Editing a minibinder against a histidine kinase

The binder covered a largely nonpolar stretch of helical surface on a histidine kinase from Pseudomonadota, along with a neighbouring loop bearing a proline and an exposed tyrosine. Every structure and binding change described here came from computational prediction, with nothing measured at the bench.

Target sequence: MCSINLDALLRSLVSDYQDAGHSIAVTGQLGRPIRSAPLALKRILSNLLDNALKFGTQVEIGLQGLAADQISITVMDRGPGIPVAELNAVLQPYYRVENSRNRDTGGSGLGLAIAQQLSLTLGGSLHLSNRDGGGLLAELRLPNRDA

Starting binder, 94 residues: SYEEMNELALQAVKEFLKLAKEYKKKKKKNGGKGAPKLRKELKKLLQKAAKKQMKKMKKLLKKQGVDEDDAKKYFDRFKDFLERMIDALLEIVQ

The two are predicted to dock like this:
């Protein structure tokens, strides 16, 4: 755990994706340092961005401070979303009923499970919801710990 | 079943967090002295716990009668999950 500039971390992460040819919009700001684990945060956010880029379009990442000393980081897309009955299940390491011999569920499903467990480990939470008009919203909430 | 495999994964994370809490208590008690040695000990304990959980996963996959191709996929996914969690925890507890 160290003092980090979360605004800079987000923009650096997005820049890496943009250098790789992806389009990601960045909105909002925090404007103050926090105490956290930068590699763990990058792992959470990369897993969320990879999921959004794989299944959706118009990918956005937002950052804002909330009341009650919380921080909100949102990753949004315009894709098919996730059926309401499956929103909690997709956060598990093994979340699909797999037909035997079906190979299509391998690597992509683990990312949300990692993001969920790392979020809990940092004292935060991860929430998934479907957006009005289509797409998925993934919100990471973290405690706002002073640097 | 997926339910049983997920239970093994979450049990491993719970054990990892317990080991990390014990490390934090020892580090605080020593006033931060000897932290590199304690961190190496934590890493070894996490890896040992992961090996125990991987053995449980192998037994579970045999019990479920999963074919060898699917068993390899589920086991490799389990190993990757545990390794990623260990790496993240070691950063977090610094």
């Amino acid at each position: 755990m160290c003092s980090i500039n979360l605004d800079a971390l987000l923009r650096s992460l997005v820049s890496d994706y943009q250098d790789a040819g992806h389009s990601i919009a960045v909105t909002g700001q925090l404007g103050r340092p926090i105490r956290s684990a930068p590699l763990a945060l990058k792992r959470i956010l990369s897993n969320l961005l990879d999921n959004a880029l794989k299944f959706g379009t118009q990918v956005e990442i937002g950052l804002q401070g909330l009341a009650a000393d919380q921080i909100s980081i949102t990753v949004m897309d315009r894709g098919p979303g996730i059926p309401v009955a499956e929103l909690n299940a997709v956060l598990q390491p093994y979340y699909r009923v797999e037909n035997s011999r079906n190979r299509d569920t391998g690597g992509s499903g683990l990312g949300l499970a990692i993001a969920q467990q790392l979020s809990l480990t940092l004292g935060g939470s991860l929430h998934l919801s479907n957006r009005d008009g289509g797409g998925l919203l993934a919100e990471l909430r973290l405690p706002n710990r002073d640097a | 079943s997926y339910e049983e495999m997920n239970e093994l994964a979450l049990q491993a994370v719970k054990e990892f967090l317990k080991l990390a809490k014990e490390y934090k208590k020892k580090k605080k008690k020593n006033g931060g002295k000897g932290a590199p040695k304690l961190r190496k000990e934590l890493k070894k304990l996490l890896q040992k716990a992961a090996k125990k959980q991987m053995k449980k996963m192998k037994k579970l996959l045999k019990k479920q009668g999963v074919d060898e191709d699917d068993a390899k996929k589920y086991f490799d996914r389990f190993k990757d999950f545990l390794e990623r969690m260990i790496d993240a925890l070691l950063e977090i507890v610094q």

The binder's third helix ran from target Y94, across L110, I114 and L118, to A37–A40, while its first helix met the loop around Y94. Each candidate was made from, and compared with, the best design so far, called the parent.

Take F78→L, in the third helix. It was predicted to help binding, and it was kept. Either residue hydrogen-bonded to target Y94 through its backbone, but binder Y2 and Y74 now reached target V97, and binder L10 met target P93. The smaller side chain may have let the helices settle against the loop.

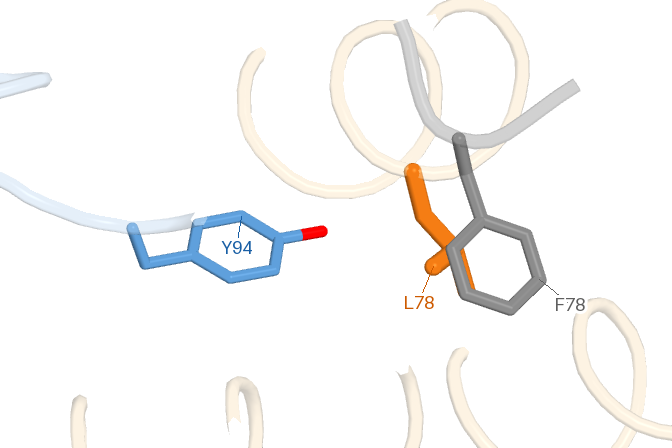
F78→L beside target Y94, with the old side chain gray, the new one orange and target residues blue. These views use one predicted model apiece and draw its polar contacts as dashes; a bond that most other predictions lack is treated as absent in the text.

Per the model, M5→Q, Y74→R, R77→F and D80→I together probably impaired recognition, so the parent stayed. Q5 and R74 still touched target Y94, but positions 74 and 77 both left V97. F77 gave up arginine's hydrogen bond to the target P93 backbone, and I80 only grazed L110. No single edit could be blamed.

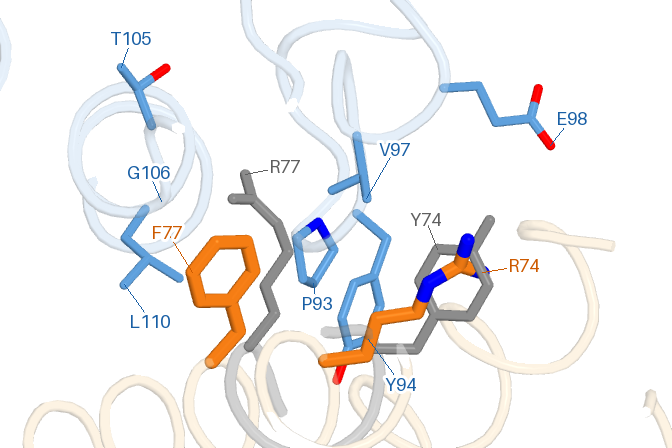
R77→F and Y74→R near target P93, Y94, V97 and L110.

All told, the candidate with R84→A and I92→A was expected to bind more weakly, and it was dropped. A84 still packed against target I114. At the binder's tip, A92 lost isoleucine's contact with target A40 and made a backbone hydrogen bond with M1, perhaps a poor exchange for nonpolar packing.

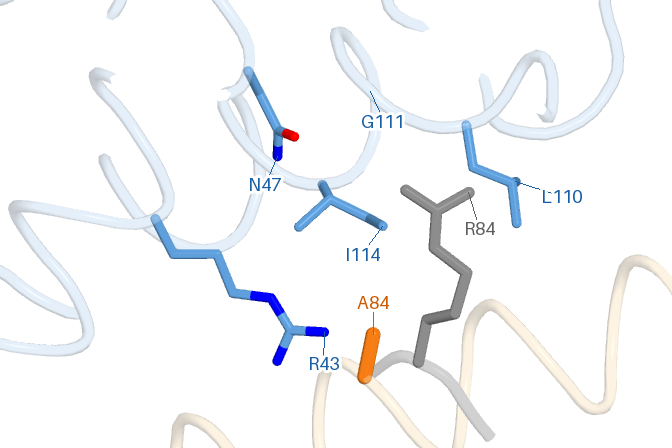
R84→A near target R43, L110 and I114.

By the model's reckoning, D80→E with R84→A made a stronger binder, which became the parent. The edited positions kept their target partners, L110 and I114. Binder E91 traded its salt bridge with target R43 for contact with A37 and a hydrogen bond to the L39 backbone. Removing an arginine near R43 may have eased crowding or charge repulsion, though neither edit was tested alone. The result also cast suspicion on I92→A in the previous candidate.

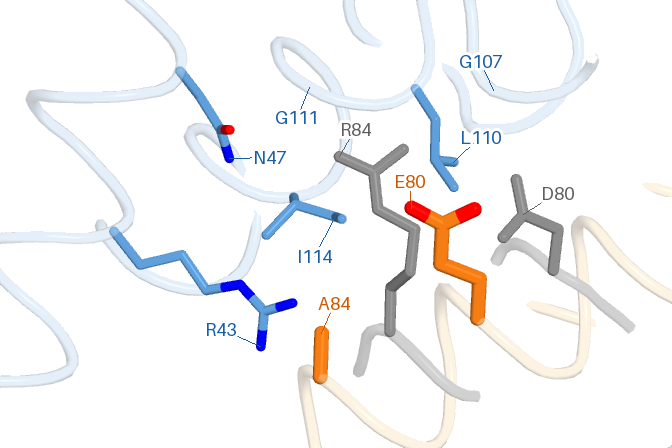
R84→A and D80→E near target R43, L110 and I114.

With Y2→N, R77→H, M85→I and A88→G, predicted affinity rose, and all four were carried forward. N2 replaced tyrosine's broad loop contacts with a hydrogen bond to the target Y94 backbone, while H77 preserved arginine's bonds to the P93 and S108 backbones. I85 added target I114 to its partners Q117 and L118, and G88 hardly touched L118. Smaller residues may have allowed a snugger fit, but the credit belonged to the group.

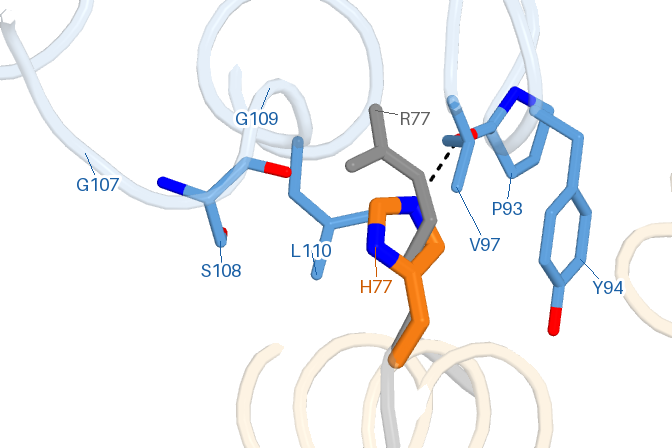
R77→H among target P93, Y94, V97, S108 and L110.

Consider I85→H with E91→G. The pair was predicted to hurt binding badly and was discarded. H85 gained a hydrogen bond to target T121 but left I114, placing a polar ring on a mostly greasy patch. G91 lost glutamate's hydrogen bonds to the backbone of target L39 and A40. Those residues begin a helix, where free amide groups suit a carboxylate, so either edit could have been costly.

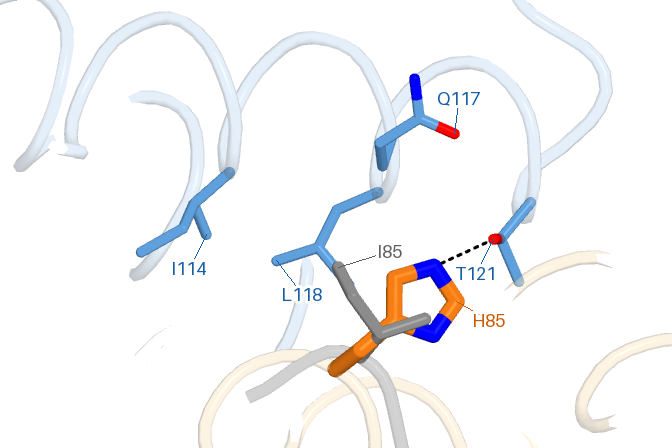
I85→H beside target I114, Q117, L118 and T121.

A9→M with E91→L probably impaired recognition, according to the model, and the parent stood. M9, in the first helix, touched target P93 as alanine had. L91 packed against target L39 and A40 but could not hydrogen-bond to them, again suggesting that the carboxylate mattered. Binder N2 also lost its bond to target Y94.

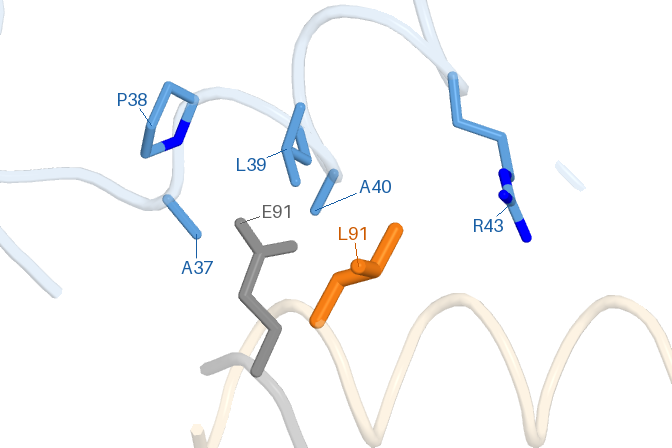
E91→L beside target A37, L39, A40 and R43.

Overall, the Y74→T candidate was expected to bind about as well as the parent, and it was not adopted. Threonine kept the packing and backbone hydrogen bond with target Y94 while losing V97. The aromatic ring seemed dispensable here.

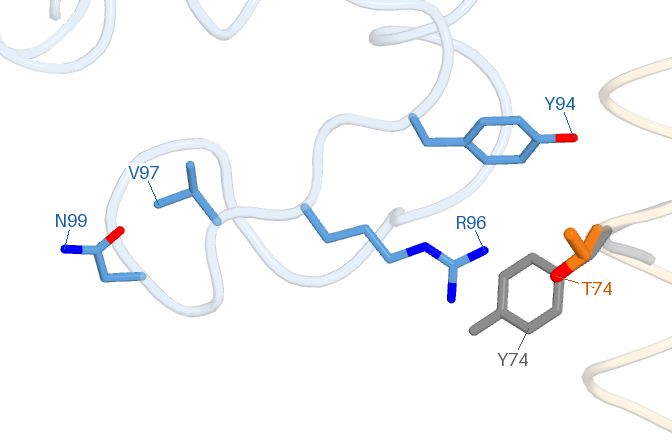
Y74→T near target Y94 and V97.

In the model's estimate, F81→M gave a weaker binder, so phenylalanine stayed. Its ring had sat mid-interface among target P93, L110, A113, I114 and Q117. Methionine missed A113 and Q117, and binder I85 and I92 lost contact with target I114 and A40, respectively. A slimmer, flexible chain apparently could not fill the space between loop and helix.

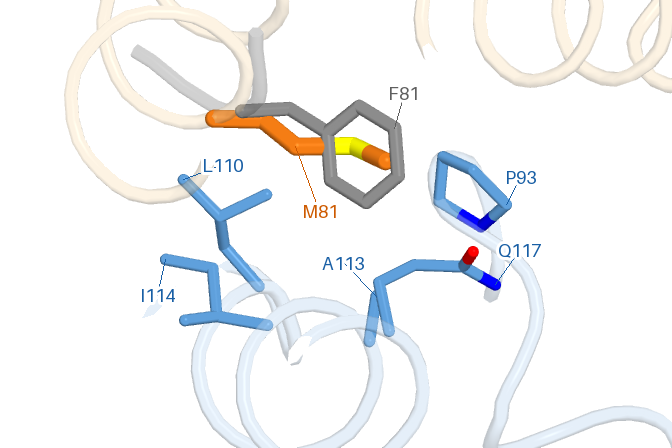
F81→M among target P93, L110, A113, I114 and Q117.

With K73→L and I92→Q, computed affinity fell, and both were set aside. L73 packed against target V97, which lysine had only brushed. Q92 kept target L122 and picked up M1, but lost A40 and T121. As with alanine there, the likely cost was removing a branched hydrophobe from the target's helices.

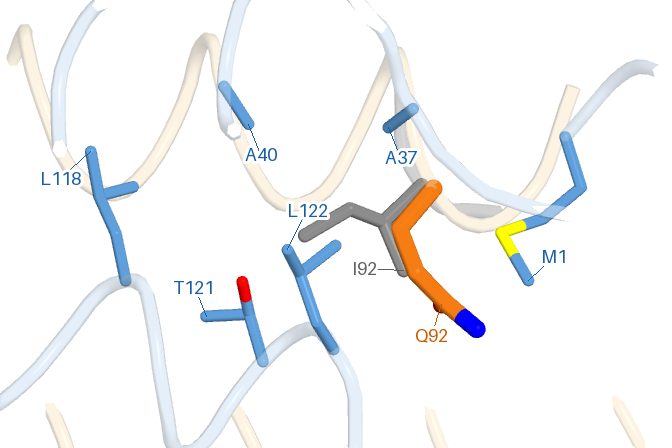
I92→Q near target M1, A40, T121 and L122.

Now take M57→L, in the second helix, with H77→V. Predicted binding hardly changed, and the parent remained. L57 largely withdrew from target Y94. V77 kept the packing on Y94, V97 and L110 without histidine's hydrogen bonds, which suggested those bonds were not essential.

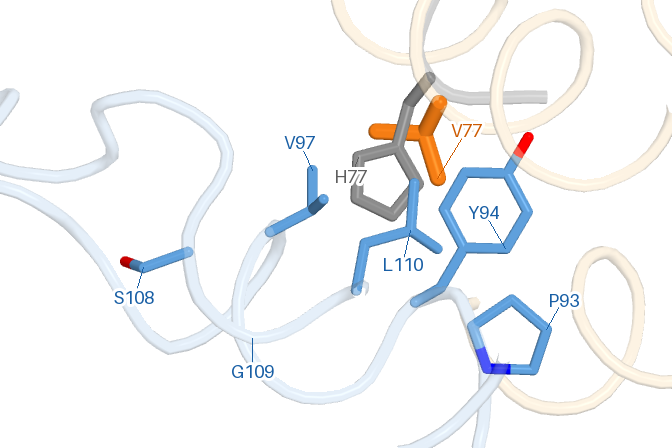
H77→V among target P93, Y94, V97, S108 and L110.

Per the model, L78→R with F81→L probably impaired recognition severely, and the candidate was rejected. R78 packed against and hydrogen-bonded to target Y94, but binder N6 lost its packing and Y74 its backbone bond there. L81 lost target L110 and A113. A long, charged side chain may have disturbed the tyrosine's seat while leucine underfilled the neighbouring space.

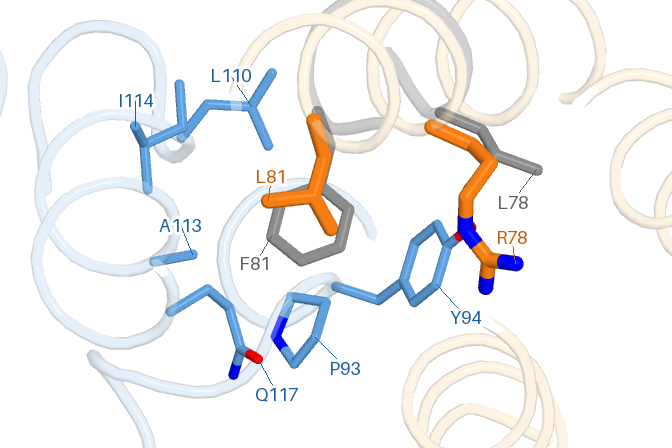
F81→L and L78→R near target P93, Y94, L110, A113 and I114.

On balance, the L78→M candidate was predicted to bind no differently, so leucine stayed. Methionine kept the backbone bond to target Y94 and added packing, while binder M57 lost its own contact there. One nonpolar contact may simply have replaced another.

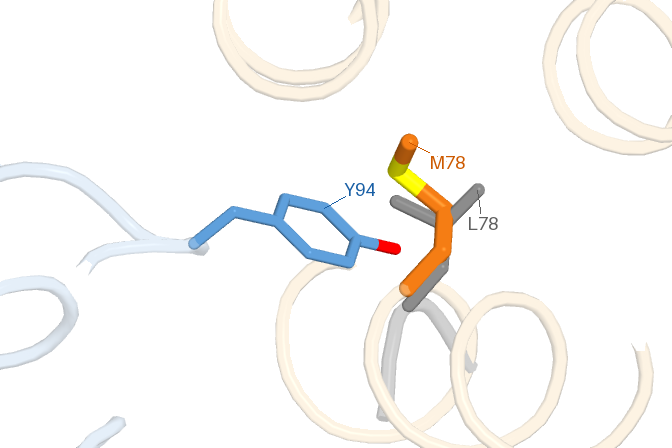
L78→M beside target Y94.

By the model's reckoning, the E80→I candidate was about as good a binder as the parent, which was retained. Isoleucine still packed on target L110, but neither it nor binder H77 hydrogen-bonded to S108. Those bonds appeared to contribute little.

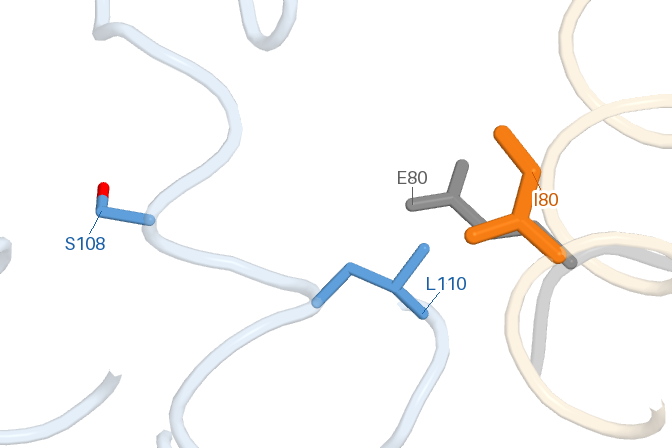
E80→I beside target S108 and L110.

With E80→A, predicted affinity stayed about where it was, as did the parent. Alanine lost the bond to target S108 and scarcely reached L110, so even the packing at this position seemed optional.

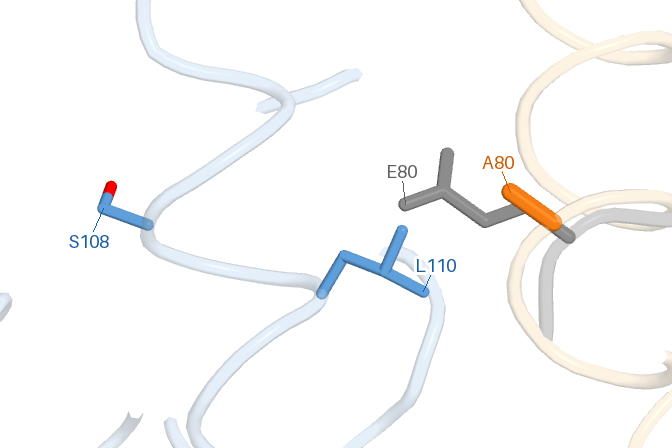
E80→A beside target S108 and L110.

Consider L10→F, in the first helix. It made no clear difference to modelled binding and was not kept. Phenylalanine lay against target P93 just as leucine had, its extra bulk finding no new partner.

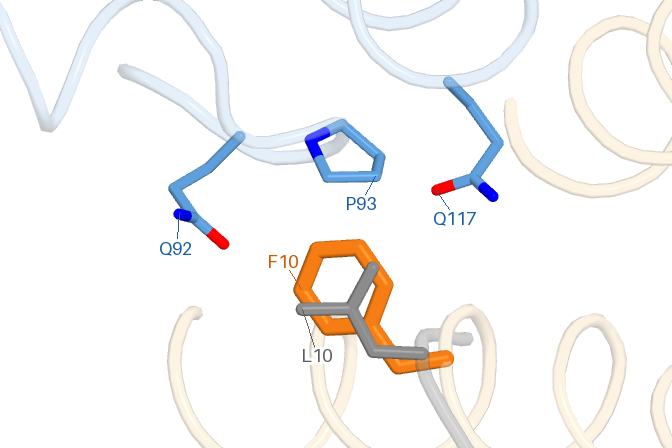
L10→F near target Q92, P93 and Q117.

According to the model, N2→K, D70→N, K73→D and F81→L probably impaired recognition greatly, and none was adopted. K2 swapped the bond to the target Y94 backbone for a salt bridge with E98, and D73 paired with target R96. Position 70 made no lasting contact either way. L81 lost target A113 and Q117. The salt bridges did not rescue the candidate, and the result fitted the other replacements of F81, though four edits shared it.

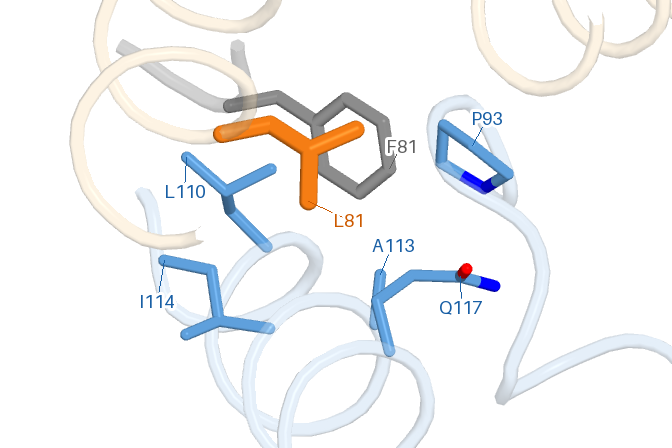
F81→L among target P93, L110, A113, I114 and Q117.

The best design carried Y2→N, R77→H, F78→L, D80→E, R84→A, M85→I and A88→G. It was predicted to bind far better than the start, with a confidently modelled interface.

Final binder: SNEEMNELALQAVKEFLKLAKEYKKKKKKNGGKGAPKLRKELKKLLQKAAKKQMKKMKKLLKKQGVDEDDAKKYFDHLKEFLEAIIDGLLEIVQ

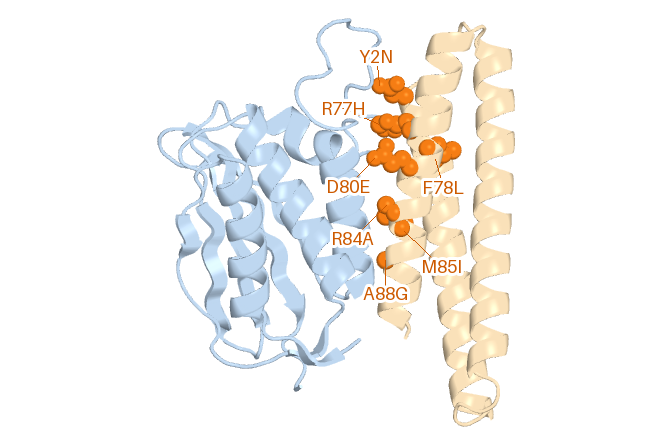
The whole final complex, with the target pale blue, the binder pale orange and side chains that differ from the start as orange spheres.

For this target, the predictions favored phenylalanine at binder position 81, filling the space between target P93 and the L110–Q117 helix. Around target Y94, they favored leucine or methionine at binder 78, with backbone hydrogen bonds from 74 and 78. On evidence from combined edits, they also favored small residues at 84 and 88, isoleucine at 85 against target I114 and L118, glutamate at 91 for the L39 and A40 backbone, and isoleucine at 92 against A40, T121 and L122.

Binder positions 10, 74 and 80 tolerated change, as did 57 and 77 in one pairing. The predictions argued against shrinking F81 and, less directly, against arginine at 78, removing the carboxylate at 91, or trading nonpolar packing at 85 and 92 for polar contacts.